The target is a putative pre-16S rRNA nuclease from bacteria of the candidate phyla.

Target sequence: MSRILGIDYGDRHVGVAISDPNQTIASARETIVYQARVVLFEALEDIIAEEEIEEVVVGLPLSMLGEDTAQTERTRVFASQLEDEYGLTVHLEDERLTSLQAAGALRDDPSAHDLDVDAHAAQAILQGFLDRKMAHL

Starting minibinder sequence: SREDVARLIAFLERKAAELEDSRDPEDRKLYRNARFILKLARRLQAQYDPGDEARNERSIAWIQRLIEKPFGQ

Predicted complex (target, then binder):
Amino acid sequence: MSRILGIDYGDRHVGVAISDPNQTIASARETIVYQARVVLFEALEDIIAEEEIEEVVVGLPLSMLGEDTAQTERTRVFASQLEDEYGLTVHLEDERLTSLQAAGALRDDPSAHDLDVDAHAAQAILQGFLDRKMAHL
Amino acid sequence: SREDVARLIAFLERKAAELEDSRDPEDRKLYRNARFILKLARRLQAQYDPGDEARNERSIAWIQRLIEKPFGQ
């Protein structure tokens, strides 16, 4: 099977995780720091090519009440762009279903940048997806 | 084989050329998909390792699966 890519999408930092070839275990891979969208997409294209990706999981950050926020909408646009530009299979994973130790420490201070946090958030998102995929059959 | 990669590239070049001038929204999506997969296939061609045919064949199969989704090959 191909590896699956997990993504924690953010405005200036994108956390990236990857599965093993058997799609059972997620590992943190890197955090992409970017100031322009072209930089982000060039980095993602390189990862897609290097890891031979055909399937991506993107965390979907809903409000506590399950409503879209501005960040939710930006994430949906990003996921749509991956599908439309690259023809990848893209899944949106509800972040409320994953208890993220790194993201569960989501701070009241959005300026606090811990790059390991982003990659580990992506790992938790991806692991939650893989676990549900295997449990569902 | 190297010839399989060349055939995939030729297929994708033909598809991109067929779609390039269409204004149909579905064709615009297919064009972008073809151009991206073509970039990947050209990267595989440049990185083809005659000393590791198992890896080459795995990469070719990956490209073929990417093609199959939008183009049904």
């Amino acid at each position: 099977m191909s590896r699956i890519l997990g993504i924690d999408y953010g405005d200036r930092h994108v956390g990236v995780a990857i599965s093993d070839p058997n799609q059972t275990i997620a590992s943190a891979r890197e955090t992409i720091v970017y100031q322009a969208r072209v930089v982000l997409f060039e980095a993602l294209e390189d990862i897609i090519a290097e890891e031979e990706i055909e399937e991506v999981v993107v965390g979907l950050p809903l409000s506590m009440l399950g409503e879209d926020t501005a960040q939710t909408e930006r994430t949906r646009v990003f996921a749509s762009q991956l599908e439309d530009e690259y023809g990848l299979t893209v899944h949106l994973e509800d972040e409320r279903l994953t208890s993220l130790q790194a993201a569960g420490a989501l701070r009241d201070d959005p300026s606090a940048h811990d790059l390991d946090v982003d990659a580990h958030a992506a790992q938790a998102i991806l692991q939650g997806f893989l676990d549900r995929k295997m449990a569902h059959l | 084989s190297r010839e399989d990669v060349a055939r995939l590239i030729a297929f994708l070049e033909r598809k991109a050329a067929e779609l390039e001038d269409s204004r149909d929204p579905e064709d615009r999506k297919l064009y972008r998909n073809a151009r991206f997969i073509l970039k990947l296939a050209r990267r595989l061609q440049a990185q083809y390792d005659p000393g590791d045919e198992a890896r080459n064949e795995r990469s070719i199969a990956w490209i073929q699966r990417l093609i199959e989704k939008p183009f049904g090959q």

Nothing here is measured in a lab: every structure and every effect is a computed prediction.

## Mutant 1: Pro70 to Val

Would changing Pro70 to Val strengthen the binder's grip on the target? No, predicted binding stays roughly where it was. Pro70, in the binder's third helix, makes no lasting contact, and valine only grazes the target's Gly87, apparently too lightly to matter. The starting design remains the incumbent, the best design so far.

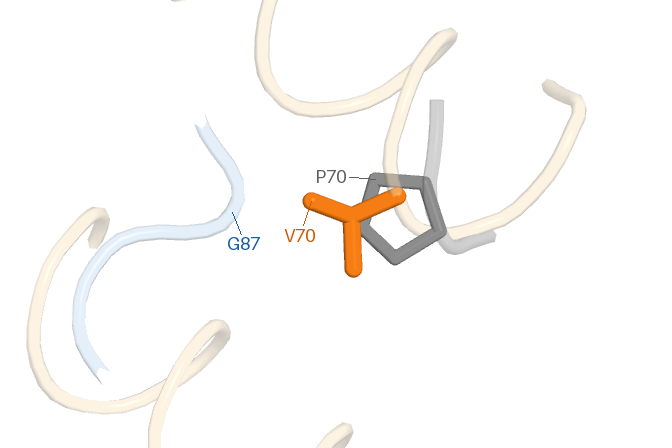
Pro70 to Val beside target Gly87, with the old side chain gray, the new one orange and the target blue. Here and below, any dashes link polar atoms that lie close in one sampled model; some don't hold up in repeat predictions, and the text doesn't count them.

## Mutant 2: Asn33 to Gln

Does Asn33 to Gln undermine what the incumbent already does well? No, it is predicted to build on it. In the binder's second helix, Asn33 hydrogen-bonds to the target backbone at Asp84 and Glu85. Glutamine bonds to the backbone at Glu83 and Asp84 instead and rests against Asp84 and Gly87, so its extra methylene seems to improve the fit. Binder Lys69 also gains a hydrogen bond to the backbone of target Gly87. Gln33 is kept.

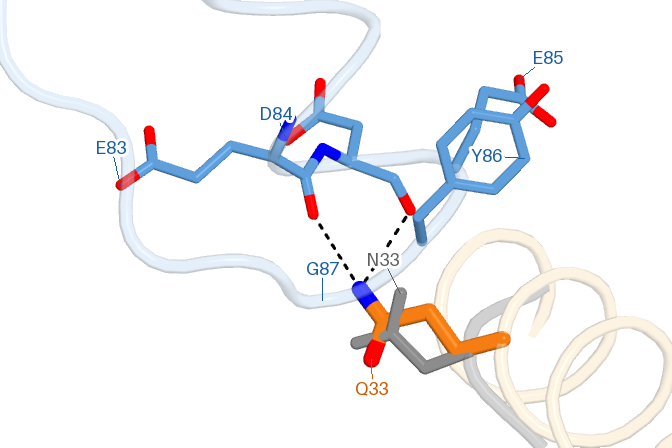
Asn33 to Gln, with the target stretch from Glu83 to Gly87.

## Mutant 3: Leu40 to Phe, Ser59 to Glu

If the binder carried Leu40 to Phe and Ser59 to Glu, would binding get stronger? No, it is predicted to weaken greatly. In the incumbent, Leu40 lies against target Ala49 and Ser59 hydrogen-bonds to target Glu52. The mutant cannot be placed reliably on the target. The ring may crowd Ala49, or the new acid may repel Glu52, but neither effect is isolated. Both changes are dropped.

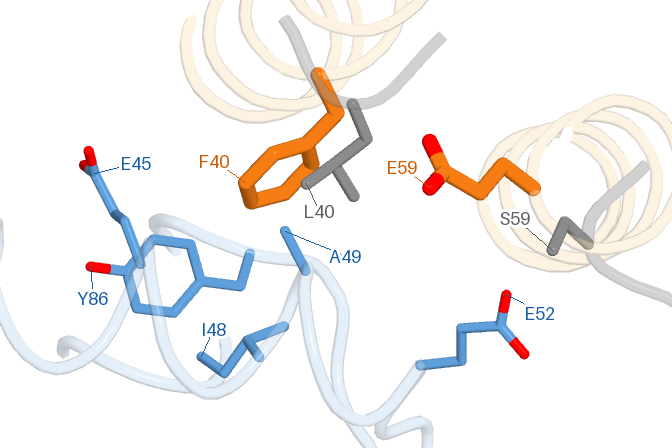
Leu40 to Phe and Ser59 to Glu, with target Glu45, Ile48, Ala49, Glu52 and Tyr86.

## Mutant 4: Lys69 to Met

Is binding diminished in the Lys69 to Met mutant? Yes, predicted binding falls sharply. Lys69 hydrogen-bonds to the target's Thr89 and to its backbone at Gly87 and Leu88. Methionine merely brushes target Glu54, Gly87 and Thr89. It has similar reach but no amino group to donate those bonds, which probably explains the loss. Lys69 stays.

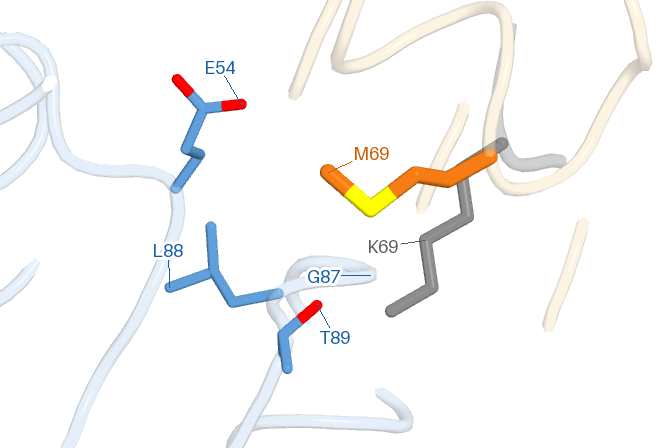
Lys69 to Met among target Glu54, Gly87, Leu88 and Thr89.

## Mutant 5: Lys29 to Arg

How does Lys29 to Arg change affinity for the target? It probably raises it, according to the prediction. Lys29 lies against target Asp84 and forms a salt bridge with it. Arginine keeps the packing without the bridge, so the contacts do not explain the gain. Arg29 joins Gln33 in the incumbent.

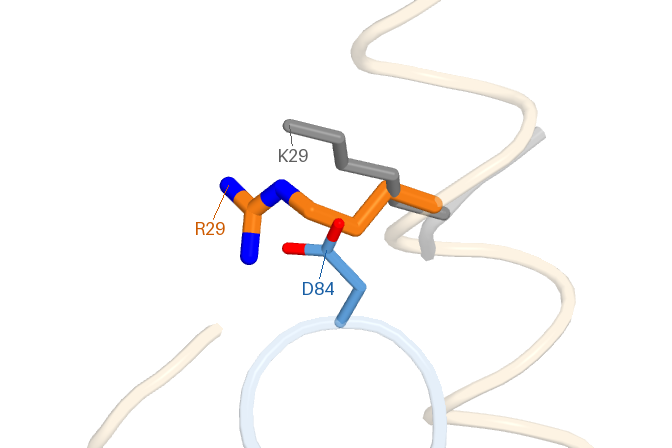
Lys29 to Arg next to target Asp84.

## Mutant 6: Phe36 to Ala

Would Phe36 to Ala tighten the binder's hold? No, the modelled hold is far weaker. The Phe36 ring nestles against the target's Glu45, Ile48 and Tyr86, and with alanine no dependable complex emerges. A methyl group is presumably too small to cover this partly hydrophobic patch. Phe36 is retained.

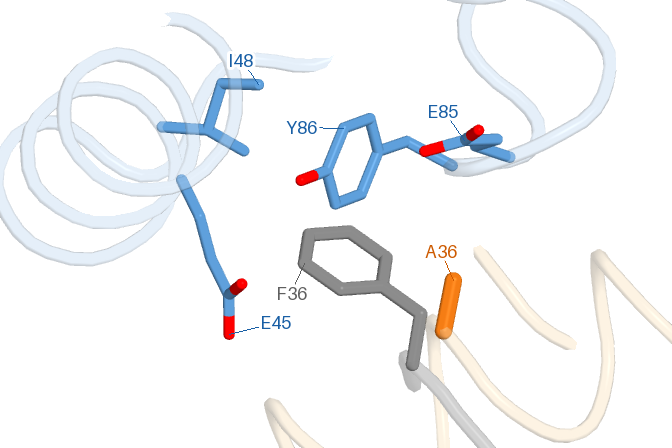
Phe36 to Ala, with target Glu45, Ile48, Glu85 and Tyr86.

## Mutant 7: Gln33 to Asn

Does returning Gln33 to Asn undermine the incumbent? Yes, predicted binding weakens. The shorter amide goes back to bonding with the target backbone at Asp84 and Glu85, giving up the bond to Glu83 and the packing against Asp84 and Gly87. Glutamine's reach thus appears to matter with Arg29 present too, and Gln33 stays.

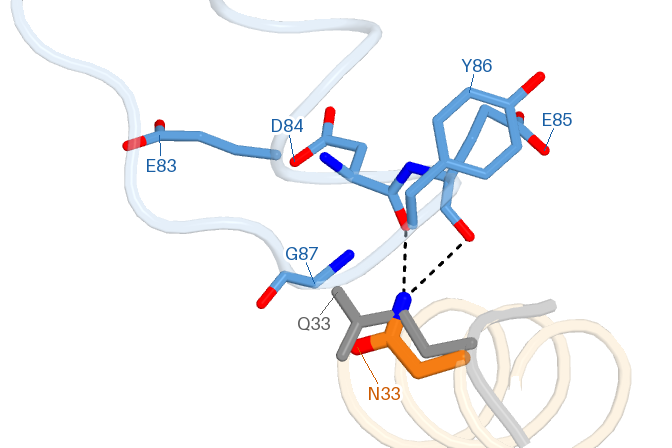
Gln33 to Asn alongside target residues Glu83 through Gly87.

## Mutant 8: Gln33 to Glu, Leu40 to Lys

If the binder carried Gln33 to Glu and Leu40 to Lys, would it bind more strongly? No, it is expected to bind much more weakly, and its placement becomes uncertain. Unlike glutamine, glutamate cannot donate hydrogen bonds to the target backbone, and it brings negative charge near target Asp84. Lysine puts a charge where leucine meets the target's nonpolar Ala49. Either could be responsible, and neither is kept.

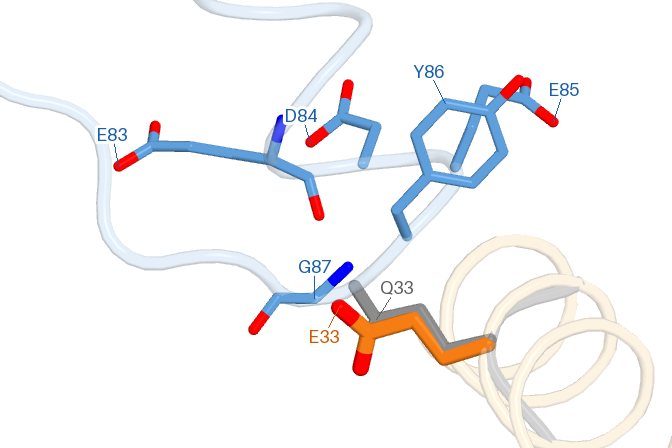
Gln33 to Glu, laid onto the earlier design's pose, with target Glu83 through Gly87.

## Mutant 9: Arg29 to Leu, Lys39 to Leu

Is binding diminished with Arg29 to Leu and Lys39 to Leu? Yes, severely so in the prediction. Arg29 normally leans on target Asp84, while Lys39 forms a salt bridge with target Glu45. The mutant has no convincing bound arrangement. Removing positive charge opposite an acidic surface is a plausible cause, though each change's share is unknown. The incumbent stands.

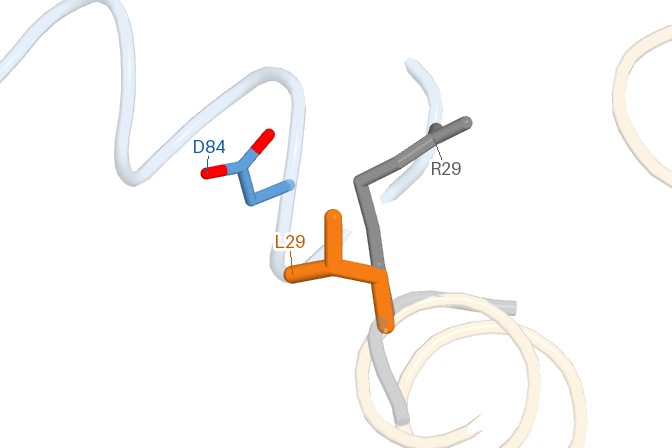
Arg29 to Leu beside target Asp84.

## Mutant 10: Leu40 to Ile, Arg65 to Phe

How do Leu40 to Ile and Arg65 to Phe change affinity? They probably lower it a great deal, by a prediction that leaves the bound geometry unsettled. Phenylalanine cannot replace the salt bridge from Arg65 to target Glu54. Isoleucine, which branches nearer the backbone, may also fit target Ala49 less well than leucine. The effects cannot be separated, and both changes are discarded.

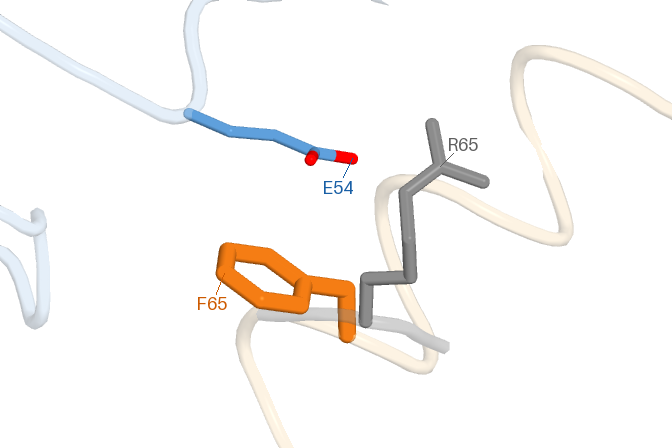
Arg65 to Phe beside target Glu54.

## Mutant 11: Arg65 to Ala

Would Arg65 to Ala strengthen the grip? No, it greatly weakens the predicted grip. Arginine both lies along target Glu54 and pairs with its charge, whereas alanine scarcely reaches it. This lone change points to a need for a long, positive side chain here, so Arg65 remains.

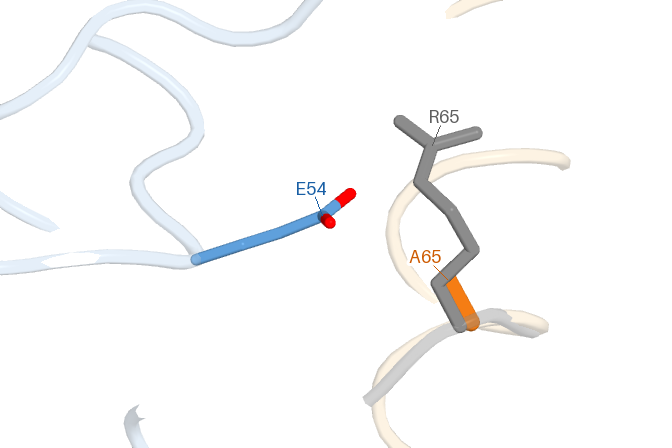
Arg65 to Ala, with target Glu54.

## Mutant 12: Ile37 to Arg, Pro70 to Val

Do Ile37 to Arg and Pro70 to Val undermine the incumbent's strengths? No, they are predicted to build on them. Neither old residue has a steady partner. Arg37 now hydrogen-bonds to the target backbone at Tyr86 and Gly87, and Val70 skims Gly87. Elsewhere, binder Gln33, Lys39 and Leu66 gain packing against target Tyr86, Glu45 and Leu88 respectively, while binder Trp62 loses touch with target Ile48.

Since valine alone made little difference to the starting design, arginine is the likelier source of the gain, although it is not tested alone. Both changes are carried forward.

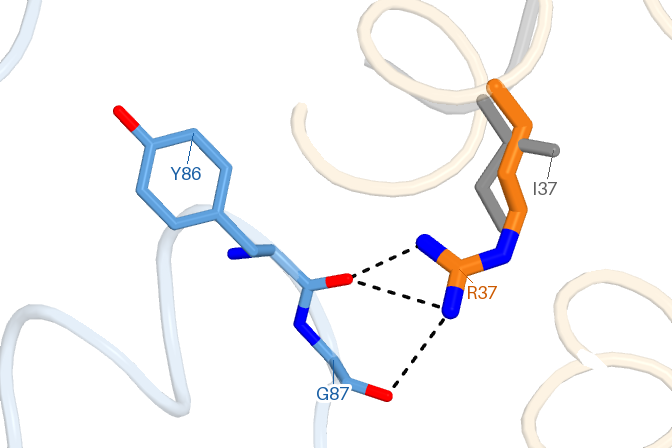
Ile37 to Arg, with target Tyr86 and Gly87.

## Mutant 13: Lys39 to Tyr, Ser59 to Phe

If the binder carried Lys39 to Tyr and Ser59 to Phe, would binding get stronger? No, computed binding is far weaker. Tyrosine gives up lysine's packing and salt bridge with target Glu45 for a glancing contact with target Asp46. Phenylalanine presses against target Glu52 where serine made a hydrogen bond. Binder Arg58 gains a salt bridge to Glu52 and binder Trp62 regains target Ile48, but these apparently cannot offset the lost polar contacts. Neither change is adopted.

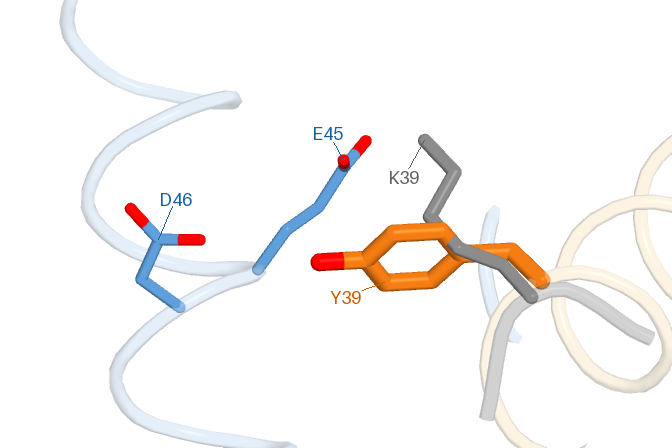
Lys39 to Tyr near target Glu45 and Asp46.

## Mutant 14: Trp62 to Leu

Is binding diminished in the Trp62 to Leu mutant? Yes, the predicted loss is large. Trp62 spreads over the target's Ala49, Glu52 and Glu54 and hydrogen-bonds to its backbone at Glu52 and Ile53. Leucine keeps only the packing against Glu52 and Glu54, and binder Lys69 stops packing against target Thr89. Both the breadth of the indole ring and its NH donor probably matter. Trp62 stays.

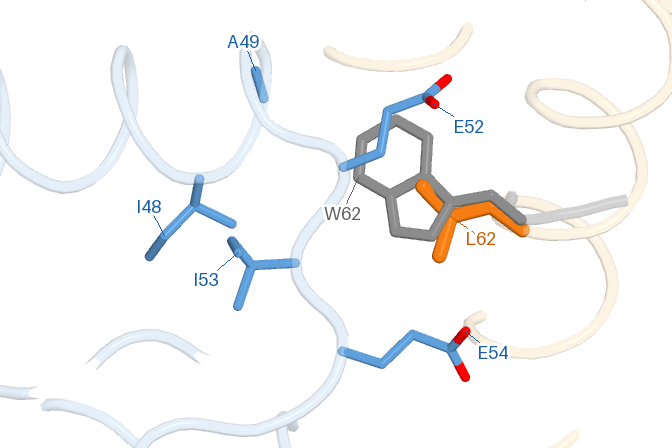
Trp62 to Leu among target Ile48, Ala49, Glu52, Ile53 and Glu54.

## Mutant 15: Leu40 to Gln

How does Leu40 to Gln change affinity? The prediction suggests it probably stays about the same. Leucine sits against target Ala49, while glutamine only brushes Ala49 and Glu45. Binder Arg43 loses its packing with Ala49, and binder Leu66 with target Glu54 and Leu88, but binder Trp62 recovers target Ile48, which may compensate. With no clear gain, the incumbent keeps Leu40.

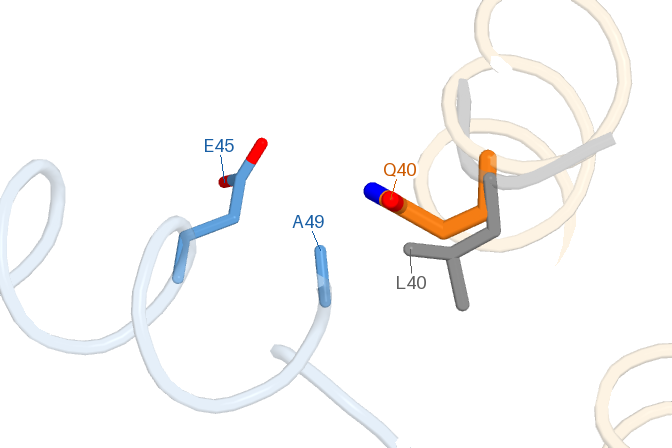
Leu40 to Gln, with target Glu45 and Ala49.

## Mutant 16: Arg37 to His, Arg65 to Asn

Would Arg37 to His and Arg65 to Asn strengthen the binder's hold? No, the predicted hold is much weaker, with no trustworthy placement on the target. Histidine may fall short of the target backbone at Tyr86 and Gly87, and neutral asparagine cannot form a salt bridge with target Glu54. Mutant 11 suggests that losing Arg65 could be enough, so histidine's own effect is unknown. Both changes are dropped.

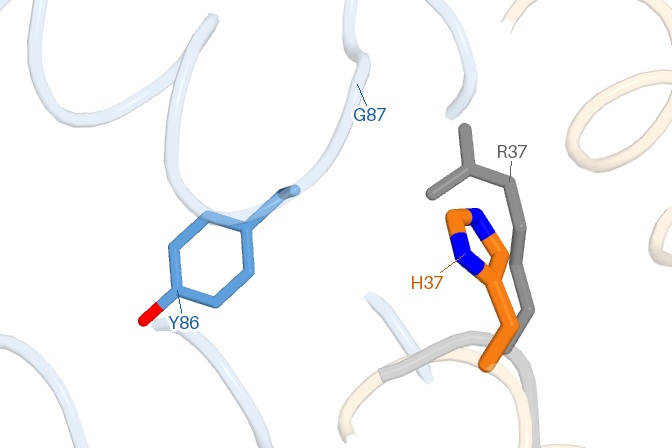
Arg37 to His beside target Tyr86 and Gly87.

## What the target wants from a binder

The best design overall is mutant 12, which carries Lys29 to Arg, Asn33 to Gln, Ile37 to Arg and Pro70 to Val. It is predicted to bind far better than the starting design, with a confidently modelled interface.

Final sequence: SREDVARLIAFLERKAAELEDSRDPEDRRLYRQARFRLKLARRLQAQYDPGDEARNERSIAWIQRLIEKVFGQ

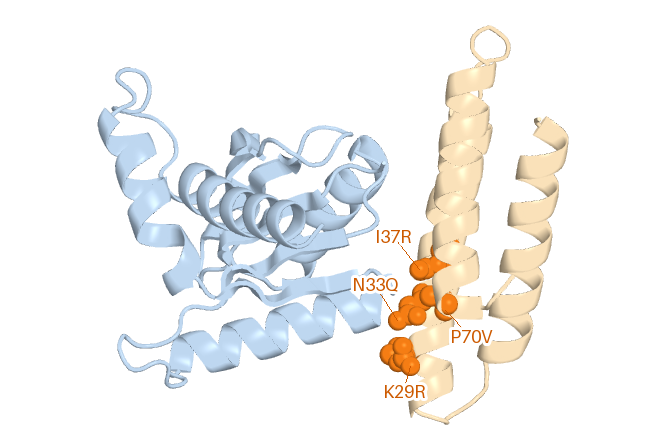
The whole final complex, with the target pale blue, the binder pale orange and the side chains that differ from the start as orange spheres.

The predictions favor a binder that meets this acidic surface with aromatic anchors surrounded by positive charges and hydrogen-bond donors. On the binder's second helix, that means Phe36 covering target Ile48 and Tyr86, with Gln33 and probably Arg37 as long donors reaching the target backbone between Glu83 and Gly87. Arginine is preferred to lysine at binder position 29, for unclear reasons. Binder Lys39 opposite target Glu45 looks worth keeping, though it is only tested in paired changes.

On the third helix, the predictions favor Trp62 for broad packing and backbone bonds around target Glu52, Arg65 to pair with target Glu54, and Lys69 as a donor near target Thr89. The small, polar Ser59 seems to suit target Glu52, again on evidence from paired changes alone.

Binder position 40 tolerates leucine or glutamine, and position 70 proline or valine. The predictions argue against shrinking either aromatic anchor, shortening Gln33, or replacing Arg65 or Lys69 with a nonpolar residue. More tentatively, they also disfavor adding acids opposite the target's own.